User: The target is Peptidase M15 from Cellvibrionales: MTDSSIAVLFGLSDDHVVDFECGIKVHEGIVKPLSALRRCAAKEGIDLAIASGFRSYHRQKTIFDEKWLGVRNVVSDDDSLLDRQEFEDPVWLGRILRFSALPGTSRHHWGTDIDVFDKAVLETGERPALLPSEYQSTGVFSHLGGWLQHVMERDDAEGFFRPYEVDSGGVAIEPWHLSFRPIAENYADQLSAKALRELWSSHPALQPEGYPLISDRLDQLFDRYVS

The starting design is an 89-residue minibinder: MKSLEEKIKNVDKKAGELFEKALETNDPKDIIEFLKYSSKIFEKIEDKELIAEKIKEFVKNLEENPSPEEIKKALDEVISFWMRILNER

In silico complex, binder last:
Amino acid sequence: MTDSSIAVLFGLSDDHVVDFECGIKVHEGIVKPLSALRRCAAKEGIDLAIASGFRSYHRQKTIFDEKWLGVRNVVSDDDSLLDRQEFEDPVWLGRILRFSALPGTSRHHWGTDIDVFDKAVLETGERPALLPSEYQSTGVFSHLGGWLQHVMERDDAEGFFRPYEVDSGGVAIEPWHLSFRPIAENYADQLSAKALRELWSSHPALQPEGYPLISDRLDQLFDRYVS
Amino acid sequence: MKSLEEKIKNVDKKAGELFEKALETNDPKDIIEFLKYSSKIFEKIEDKELIAEKIKEFVKNLEENPSPEEIKKALDEVISFWMRILNER
């Protein structure tokens, strides 16, 4: 039981998620609230679509490792492409964590967290870039952005909130990222640097690229990017 | 599309080459070959098994009843799946 609970927390299990639409899995407990939120959005002419839901530990590790090695793009705050070769490891780590999670620390592991966009304003086959500018007053998703702010200020968002609404020097602002608070907060309360260290010491194959640097700084990284 | 071709090629060189050919020729055979190969790629990517199965359904339908509308729909959907994995943060 405790191993299963820890596995869920880190995205090493998918027992807690169900298929919501093709290739998008979500926590079974958010299906009804998410469907209700979609219906509310539809009344405002918003086709609330999901770019990302549940992500496994292994998928996050692959994404992180590719960024660490410079084979997956990493962008600056102004969306310019960064060259891995121009940065020392500690700086490069910070550039990655600005927009991506260490494996084991992603809120997407819990299945309570989704990235949303308005499909109604896009051409068939278009996908969001997931840039804050898309959701601001001049962006393609400005109507969605404004609507989300309105319903969340009124506590009318079916239990959803934005965990990355303010930039305090950790993860960048993510207007697309919604989280179902009634379930997500229990996972957030369980997540700790201690638990992640124990996972990595017990299972060396799960250690991310850059492990020595990350391990040395894990408490600081948690304070800045996770907690 | 050229930058998308290069992005796909960075994930898998053959997938990018098949995508490029499918766009150049617009031939159902070349499009179906790209879709088939894409399914094999997505089978190997963590969390993308259901996407791989959906692509297999597209290919089966196209091999039985190809039409310009169905070919375009299937290609657009598979391009969307590629964009999803390329834009994962």
């Amino acid at each position: 039981m405790t191993d299963s609970s820890i596995a869920v927390l880190f995205g090493l299990s998918d027992d807690h998620v169900v298929d919501f639409e093709c290739g998008i899995k979500v926590h079974e407990g958010i299906v009804k609230p998410l469907s209700a939120l979609r219906r509310c959005a539809a009344k405002e002419g918003i086709d609330l679509a999901i770019a990302s839901g549940f992500r496994s530990y292994h998928r996050q590790k692959t994404i992180f490792d590719e960024k660490w090695l410079g084979v997956r793009n990493v962008v600056s705050d102004d969306d310019s492409l960064l060259d891995r070769q121009e940065f020392e490891d500690p700086v490069w780590l910070g550039r990655i964590l600005r927009f991506s999670a260490l494996p084991g620390t992603s809120r997407h592991h819990w299945g309570t967290d989704i990235d949303v966009f308005d499909k109604a304003v896009l051409e068939t086959g278009e996908r969001p870039a997931l840039l804050p500018s898309e959701y601001q007053s001049t962006g393609v998703f400005s109507h969605l952005g404004g609507w989300l702010q309105h319903v969340m200020e009124r506590d009318d968002a079916e239990g959803f909130f934005r965990p990355y609404e303010v930039d305090s020097g950790g993860v960048a602002i993510e207007p697309w990222h919604l989280s179902f608070r009634p379930i997500a907060e229990n996972y957030a309360d369980q997540l700790s640097a201690k638990a992640l260290r124990e996972l990595w010491s017990s299972h060396p194959a799960l250690q991310p690229e850059g492990y020595p640097l990350i391990s040395d700084r894990l408490d600081q990284l948690f304070d800045r990017y996770v907690s | 599309m050229k930058s998308l071709e290069e992005k796909i090629k960075n994930v898998d060189k053959k997938a990018g080459e098949l995508f490029e050919k499918a766009l150049e020729t617009n031939d159902p055979k070349d499009i179906i070959e790209f879709l088939k190969y894409s399914s094999k790629i997505f089978e190997k990517i963590e969390d993308k098994e259901l996407i791989a199965e959906k692509i297999k359904e597209f290919v089966k339908n196209l091999e039985e009843n190809p039409s310009p509308e169905e070919i375009k729909k299937a290609l657009d959907e598979v391009i969307s799946f590629w964009m999803r994995i390329l834009n994962e943060r």

Where do they meet?

Expert: The site spans the target's helical residues His58, Arg59, Thr62, Ile63, Lys67 and Phe99, with nearby strands and loops bearing Cys22, Ser56, Arg72, Arg127 and Leu130. The binder presents its 45–48 loop, fourth and fifth helices, and C-terminal tail. Every structure and binding verdict here comes from computation, not experiment.

User: Taking the starting design as the current lead, what happens with Arg89 to Glu at the binder's tip?

Expert: The candidate ranks about the same, so the lead stands. Glu89 loses contact with target Leu130, keeps Phe99 and Ser100, and adds backbone hydrogen bonds to Gln60 and Lys67. Binder Glu88 also gains a salt bridge to target Arg55. Gains and losses may cancel.

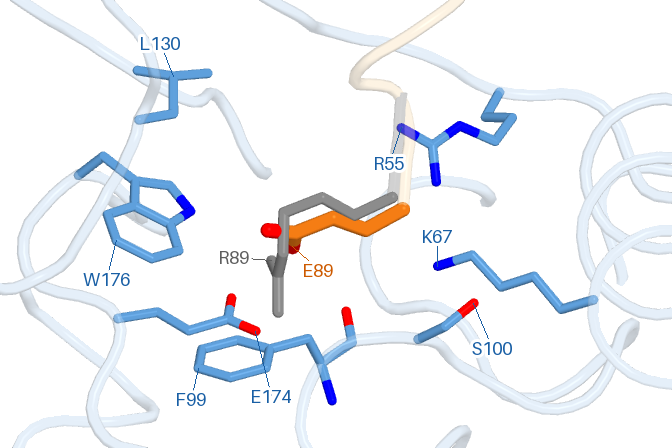
Arg89 to Glu near target Lys67, Phe99 and Leu130, with the old side chain gray, the new one orange and target residues blue. The close-ups each come from a single predicted structure, whose polar contacts are dashed; the description keeps to bonds found in a majority of the models.

User: What about Asp47 to Asn, in the binder's loop?

Expert: It ranks far lower. Asp47 hydrogen-bonds to the side chain and backbone of target Ser56 and lies against Arg59. With Asn, the model cannot place the binder reliably. Asn is similar in size but neutral, suggesting that the carboxylate matters.

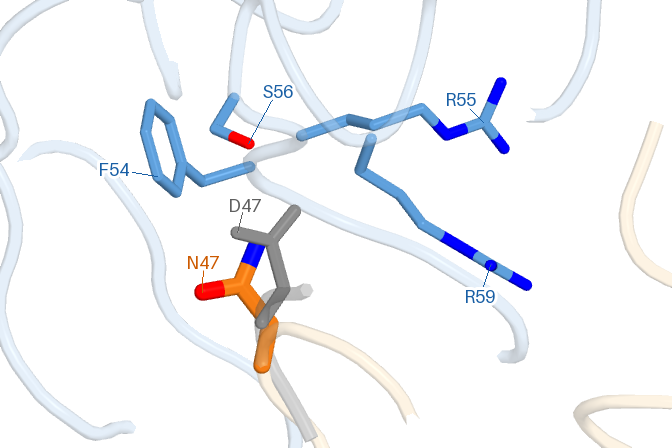
Asp47 to Asn beside target Ser56 and Arg59.

User: And Arg89 to Tyr?

Expert: By the model, this candidate is much less likely to bind. Tyr89 still touches target Phe99 and Leu130 and reaches Asp115, Glu174 and Trp176, while its backbone bonds to Arg55 instead of Ser100. The rigid ring may displace the tail, though the contacts alone do not explain such a drop.

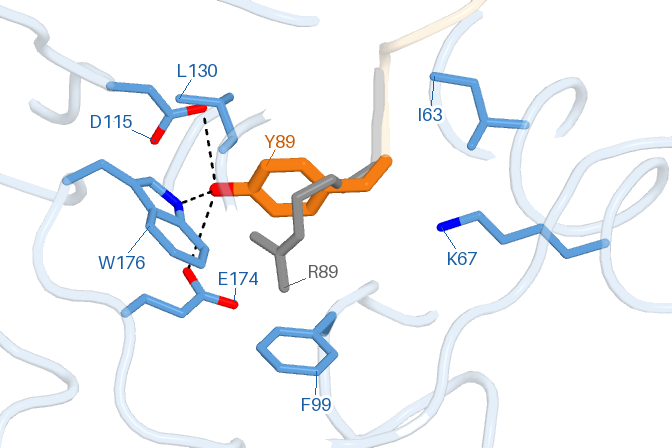
Arg89 to Tyr among target Phe99, Asp115, Glu174 and Trp176.

User: How does Glu46 to Ile fare, back in the loop?

Expert: It ranks lower. Ile46 still rests against target His58 and Arg59, but cannot form Glu's salt bridge to Arg59 or hydrogen bond to Thr62. Binder Ile45 also loses touch with Arg59. Packing alone seems a poor substitute for those polar bonds.

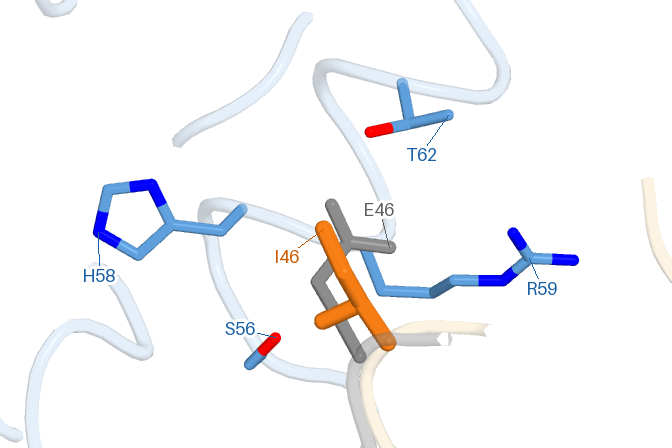
Glu46 to Ile beside target His58, Arg59 and Thr62.

User: Glu46 to Lys?

Expert: The predicted chance of binding falls sharply, and no dependable complex emerges. A positive charge replaces the acid paired with target Arg59, so repulsion plausibly compounds the lost salt bridge.

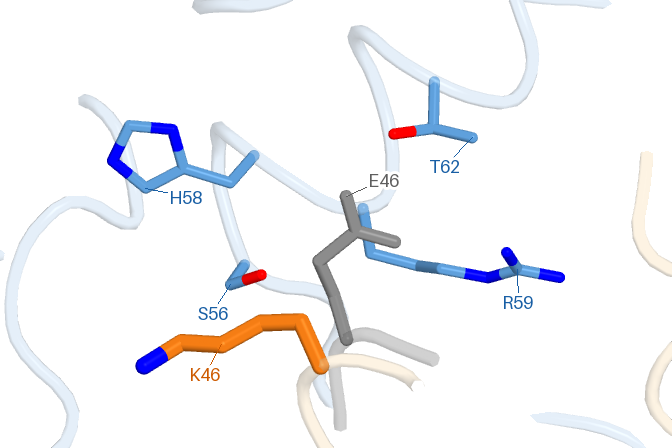
Glu46 to Lys near target Arg59 and Thr62.

User: What does Glu46 to Arg do?

Expert: This also ranks far below the current lead, with the binder's placement uncertain. Arg offers hydrogen-bond donors and positive charge where target Arg59 presumably favors an acceptor with negative charge.

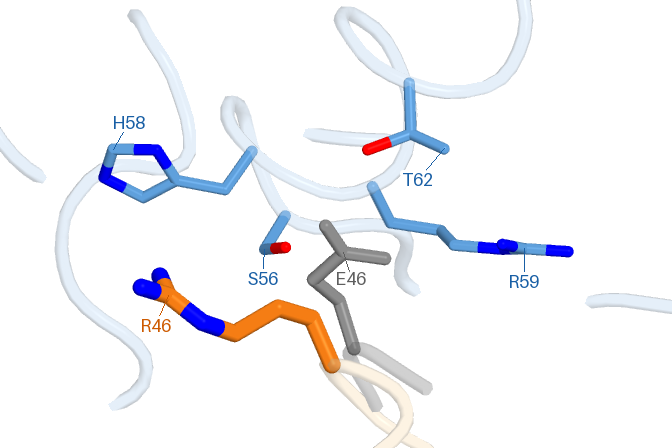
Glu46 to Arg near target His58 and Arg59.

User: What about Glu88 to Asp, in the tail?

Expert: The ranking drops steeply. Glu88 forms a salt bridge with target Arg59, sits against Ile63 and bonds to Arg72 through its backbone. The Asp candidate yields no trustworthy arrangement. Asp keeps the charge but is one carbon shorter, so reach probably matters.

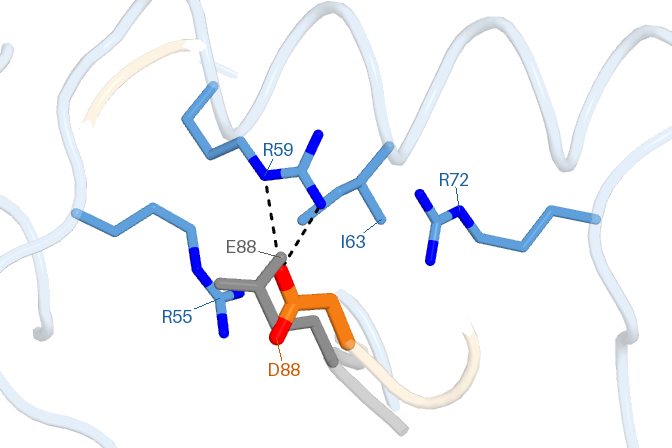
Glu88 to Asp among target Arg59, Ile63 and Arg72.

User: And Lys48 to Leu, in the loop?

Expert: The model rates it less likely to bind. Lys48 sits near the like-charged target Arg59, whereas Leu48 makes no lasting contact, and binder Glu88 gains packing and a salt bridge with target Arg55. Those changes look favorable, so the contacts leave the decline unexplained.

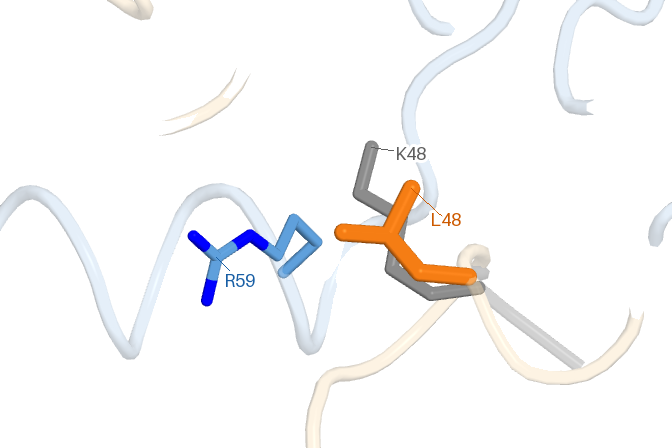
Lys48 to Leu near target Arg59.

User: How about Ile85 to Trp, in the fifth helix?

Expert: It ranks much lower. Ile85 bonds to target Arg72 through its backbone, which Trp could in principle do too, yet the predicted complex becomes unreliable. The large ring may crowd the interface or disturb the helix.

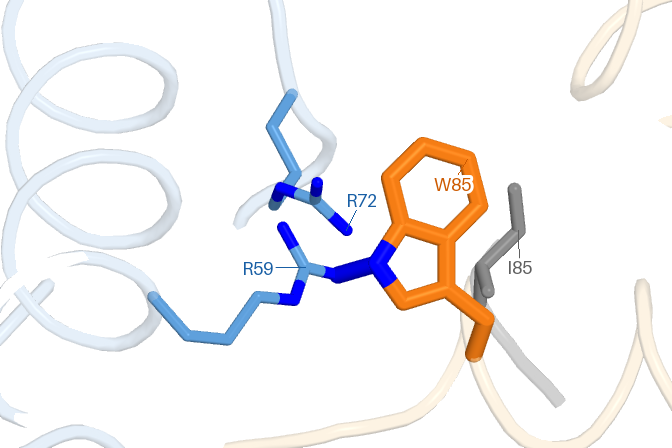
Ile85 to Trp near target Arg59 and Arg72.

User: Glu46 to His?

Expert: This candidate falls below the current lead. Like Ile, His46 stays against target His58 and Arg59 without the salt bridge or the Thr62 hydrogen bond. A polar but mostly neutral ring apparently cannot replace the acid.

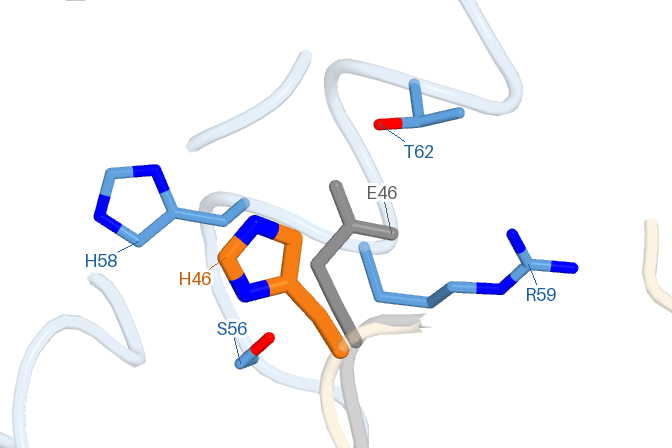
Glu46 to His beside target His58, Arg59 and Thr62.

User: What comes of Asp47 to Leu?

Expert: Binding is far less likely, by the model, which finds no convincing placement. Leu's side chain cannot hydrogen-bond to target Ser56 or complement Arg59. Together with the Asn result, this points to a need for the carboxylate.

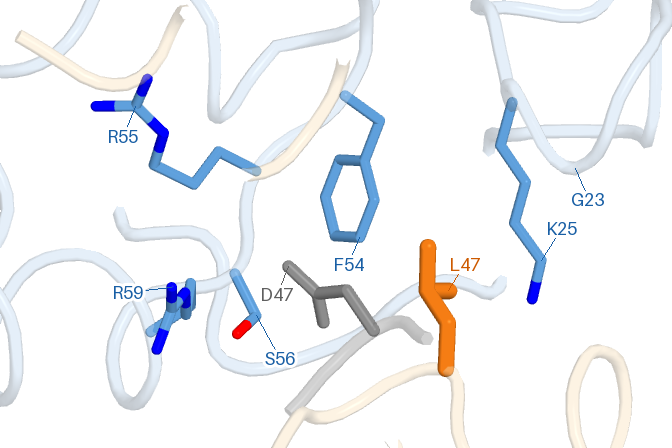
Asp47 to Leu near target Ser56 and Arg59.

User: And Asp76 to Thr, in the fifth helix?

Expert: The ranking is essentially unchanged, and the mutation is not kept. Asp76 only grazes target Thr124, and Thr76 brushes both Thr124 and Gly125. This peripheral position seems to contribute little either way.

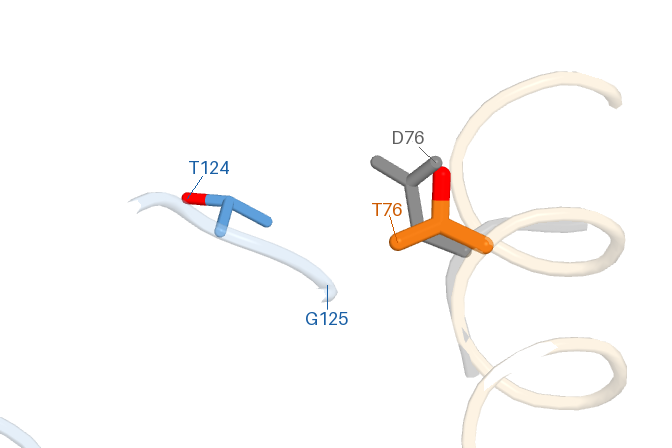
Asp76 to Thr near target Thr124 and Gly125.

User: Glu46 to Leu?

Expert: It ranks far lower, with no reliable binding geometry. Leu cannot make Glu's bonds to target Arg59 and Thr62. It fares as poorly as Lys and Arg, so repulsion is not the whole story at this position. Why Leu does worse than Ile is unclear.

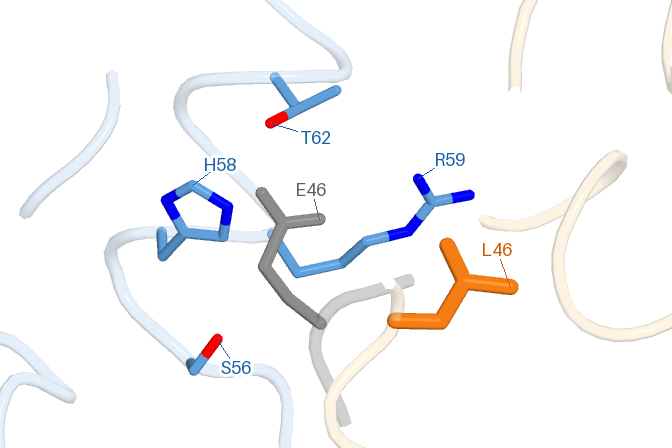
Glu46 to Leu near target Arg59 and Thr62.

User: What about Lys7 to Tyr, in the first helix?

Expert: It ranks higher and becomes the current lead. Lys7 has no consistent target contact, while Tyr7 lightly touches target Asn73 and Arg127. Binder Asn87 now meets target Leu130, and binder Arg84 is no longer close to the like-charged target Arg127. With so little direct contact, the benefit may come from a subtle shift in how the binder sits.

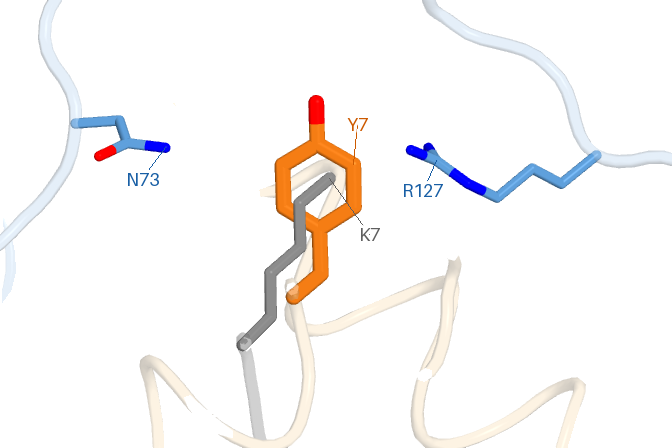
Lys7 to Tyr near target Asn73 and Arg127.

User: With Tyr7 in place, how does Arg89 to Gln do?

Expert: The model finds it more likely to bind, so it takes the lead, carrying both mutations. Gln89 gives up the hydrogen bonds that Arg makes to the backbone of target Ala129 and Leu130 in the Tyr7 design. It keeps the Phe99 contact and its own backbone bonds to Lys67 and Ser100, and adds a side-chain bond to Lys67. Binder Leu50 also regains contact with target Asp19. A flexible, neutral amide may suit the lysine's neighborhood.

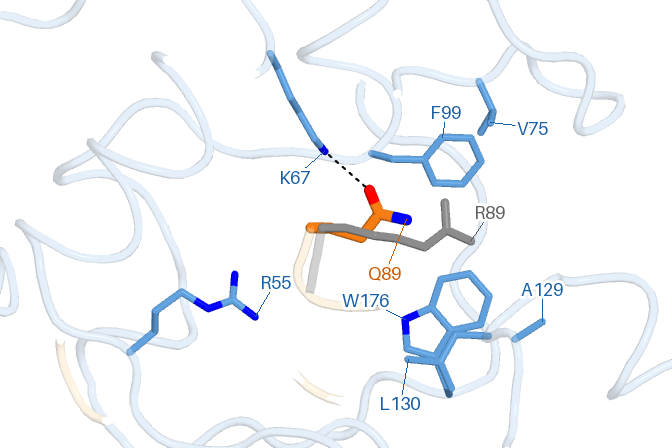
Arg89 to Gln among target Lys67, Phe99, Ala129 and Leu130.

User: And Lys2 to Ser, near the binder's N-terminus?

Expert: It ranks level with the current lead and is not adopted. Lys2 just skims target Asn73 and Leu81. Ser2 loses those touches, and binder Leu50 leaves target Asp19, suggesting that these contacts count for little.

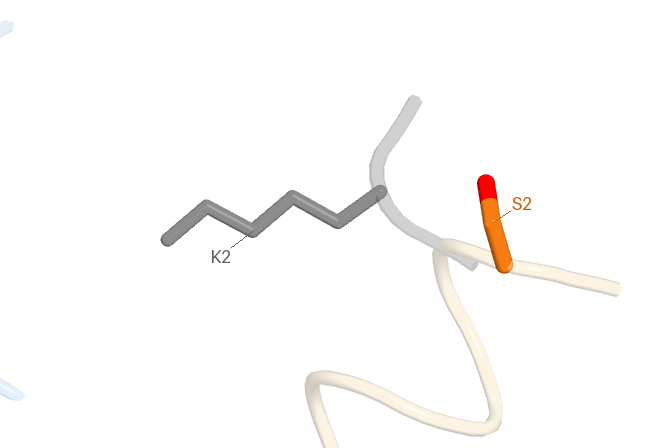
Lys2 to Ser, with the old binder laid onto the new pose and no target residue close enough to draw.

User: Which design is best overall?

Expert: The one combining Lys7 to Tyr and Arg89 to Gln. It ranks above the start, and its interface is confidently predicted: MKSLEEYIKNVDKKAGELFEKALETNDPKDIIEFLKYSSKIFEKIEDKELIAEKIKEFVKNLEENPSPEEIKKALDEVISFWMRILNEQ

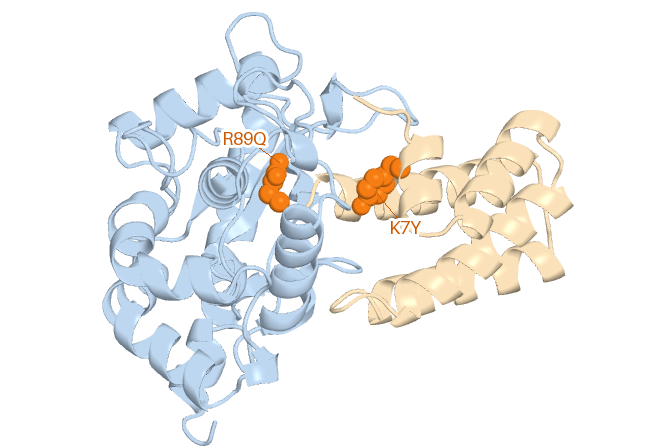
The final complex, with the target pale blue, the binder pale orange and the mutated side chains as orange spheres.

User: What does this target want from a binder?

Expert: The predictions favor acids around target Arg59. Binder Glu46 pairs with it and bonds to Thr62, Asp47 anchors to target Ser56, and Glu88 supplies another salt bridge, apparently needing its full length. Every replacement tried at these positions ranks lower.

At binder position 89, the model favors a flexible polar residue that preserves the backbone bond to target Ser100, with Gln also engaging Lys67. It prefers Tyr to Lys at position 7, on the rim, while positions 2 and 76 tolerate the mutations tried. Binder Ile79 and Met83 against target Arg127, and Arg84 against Cys22 and Ile24, also support the modelled interface but go untested.

The predictions argue against neutralizing Glu46 or Asp47, making position 46 positive, shortening Glu88, or putting bulky aromatics at 85 or 89. They also favor keeping Lys48 over Leu, a reminder that removing an apparent charge clash need not improve a design.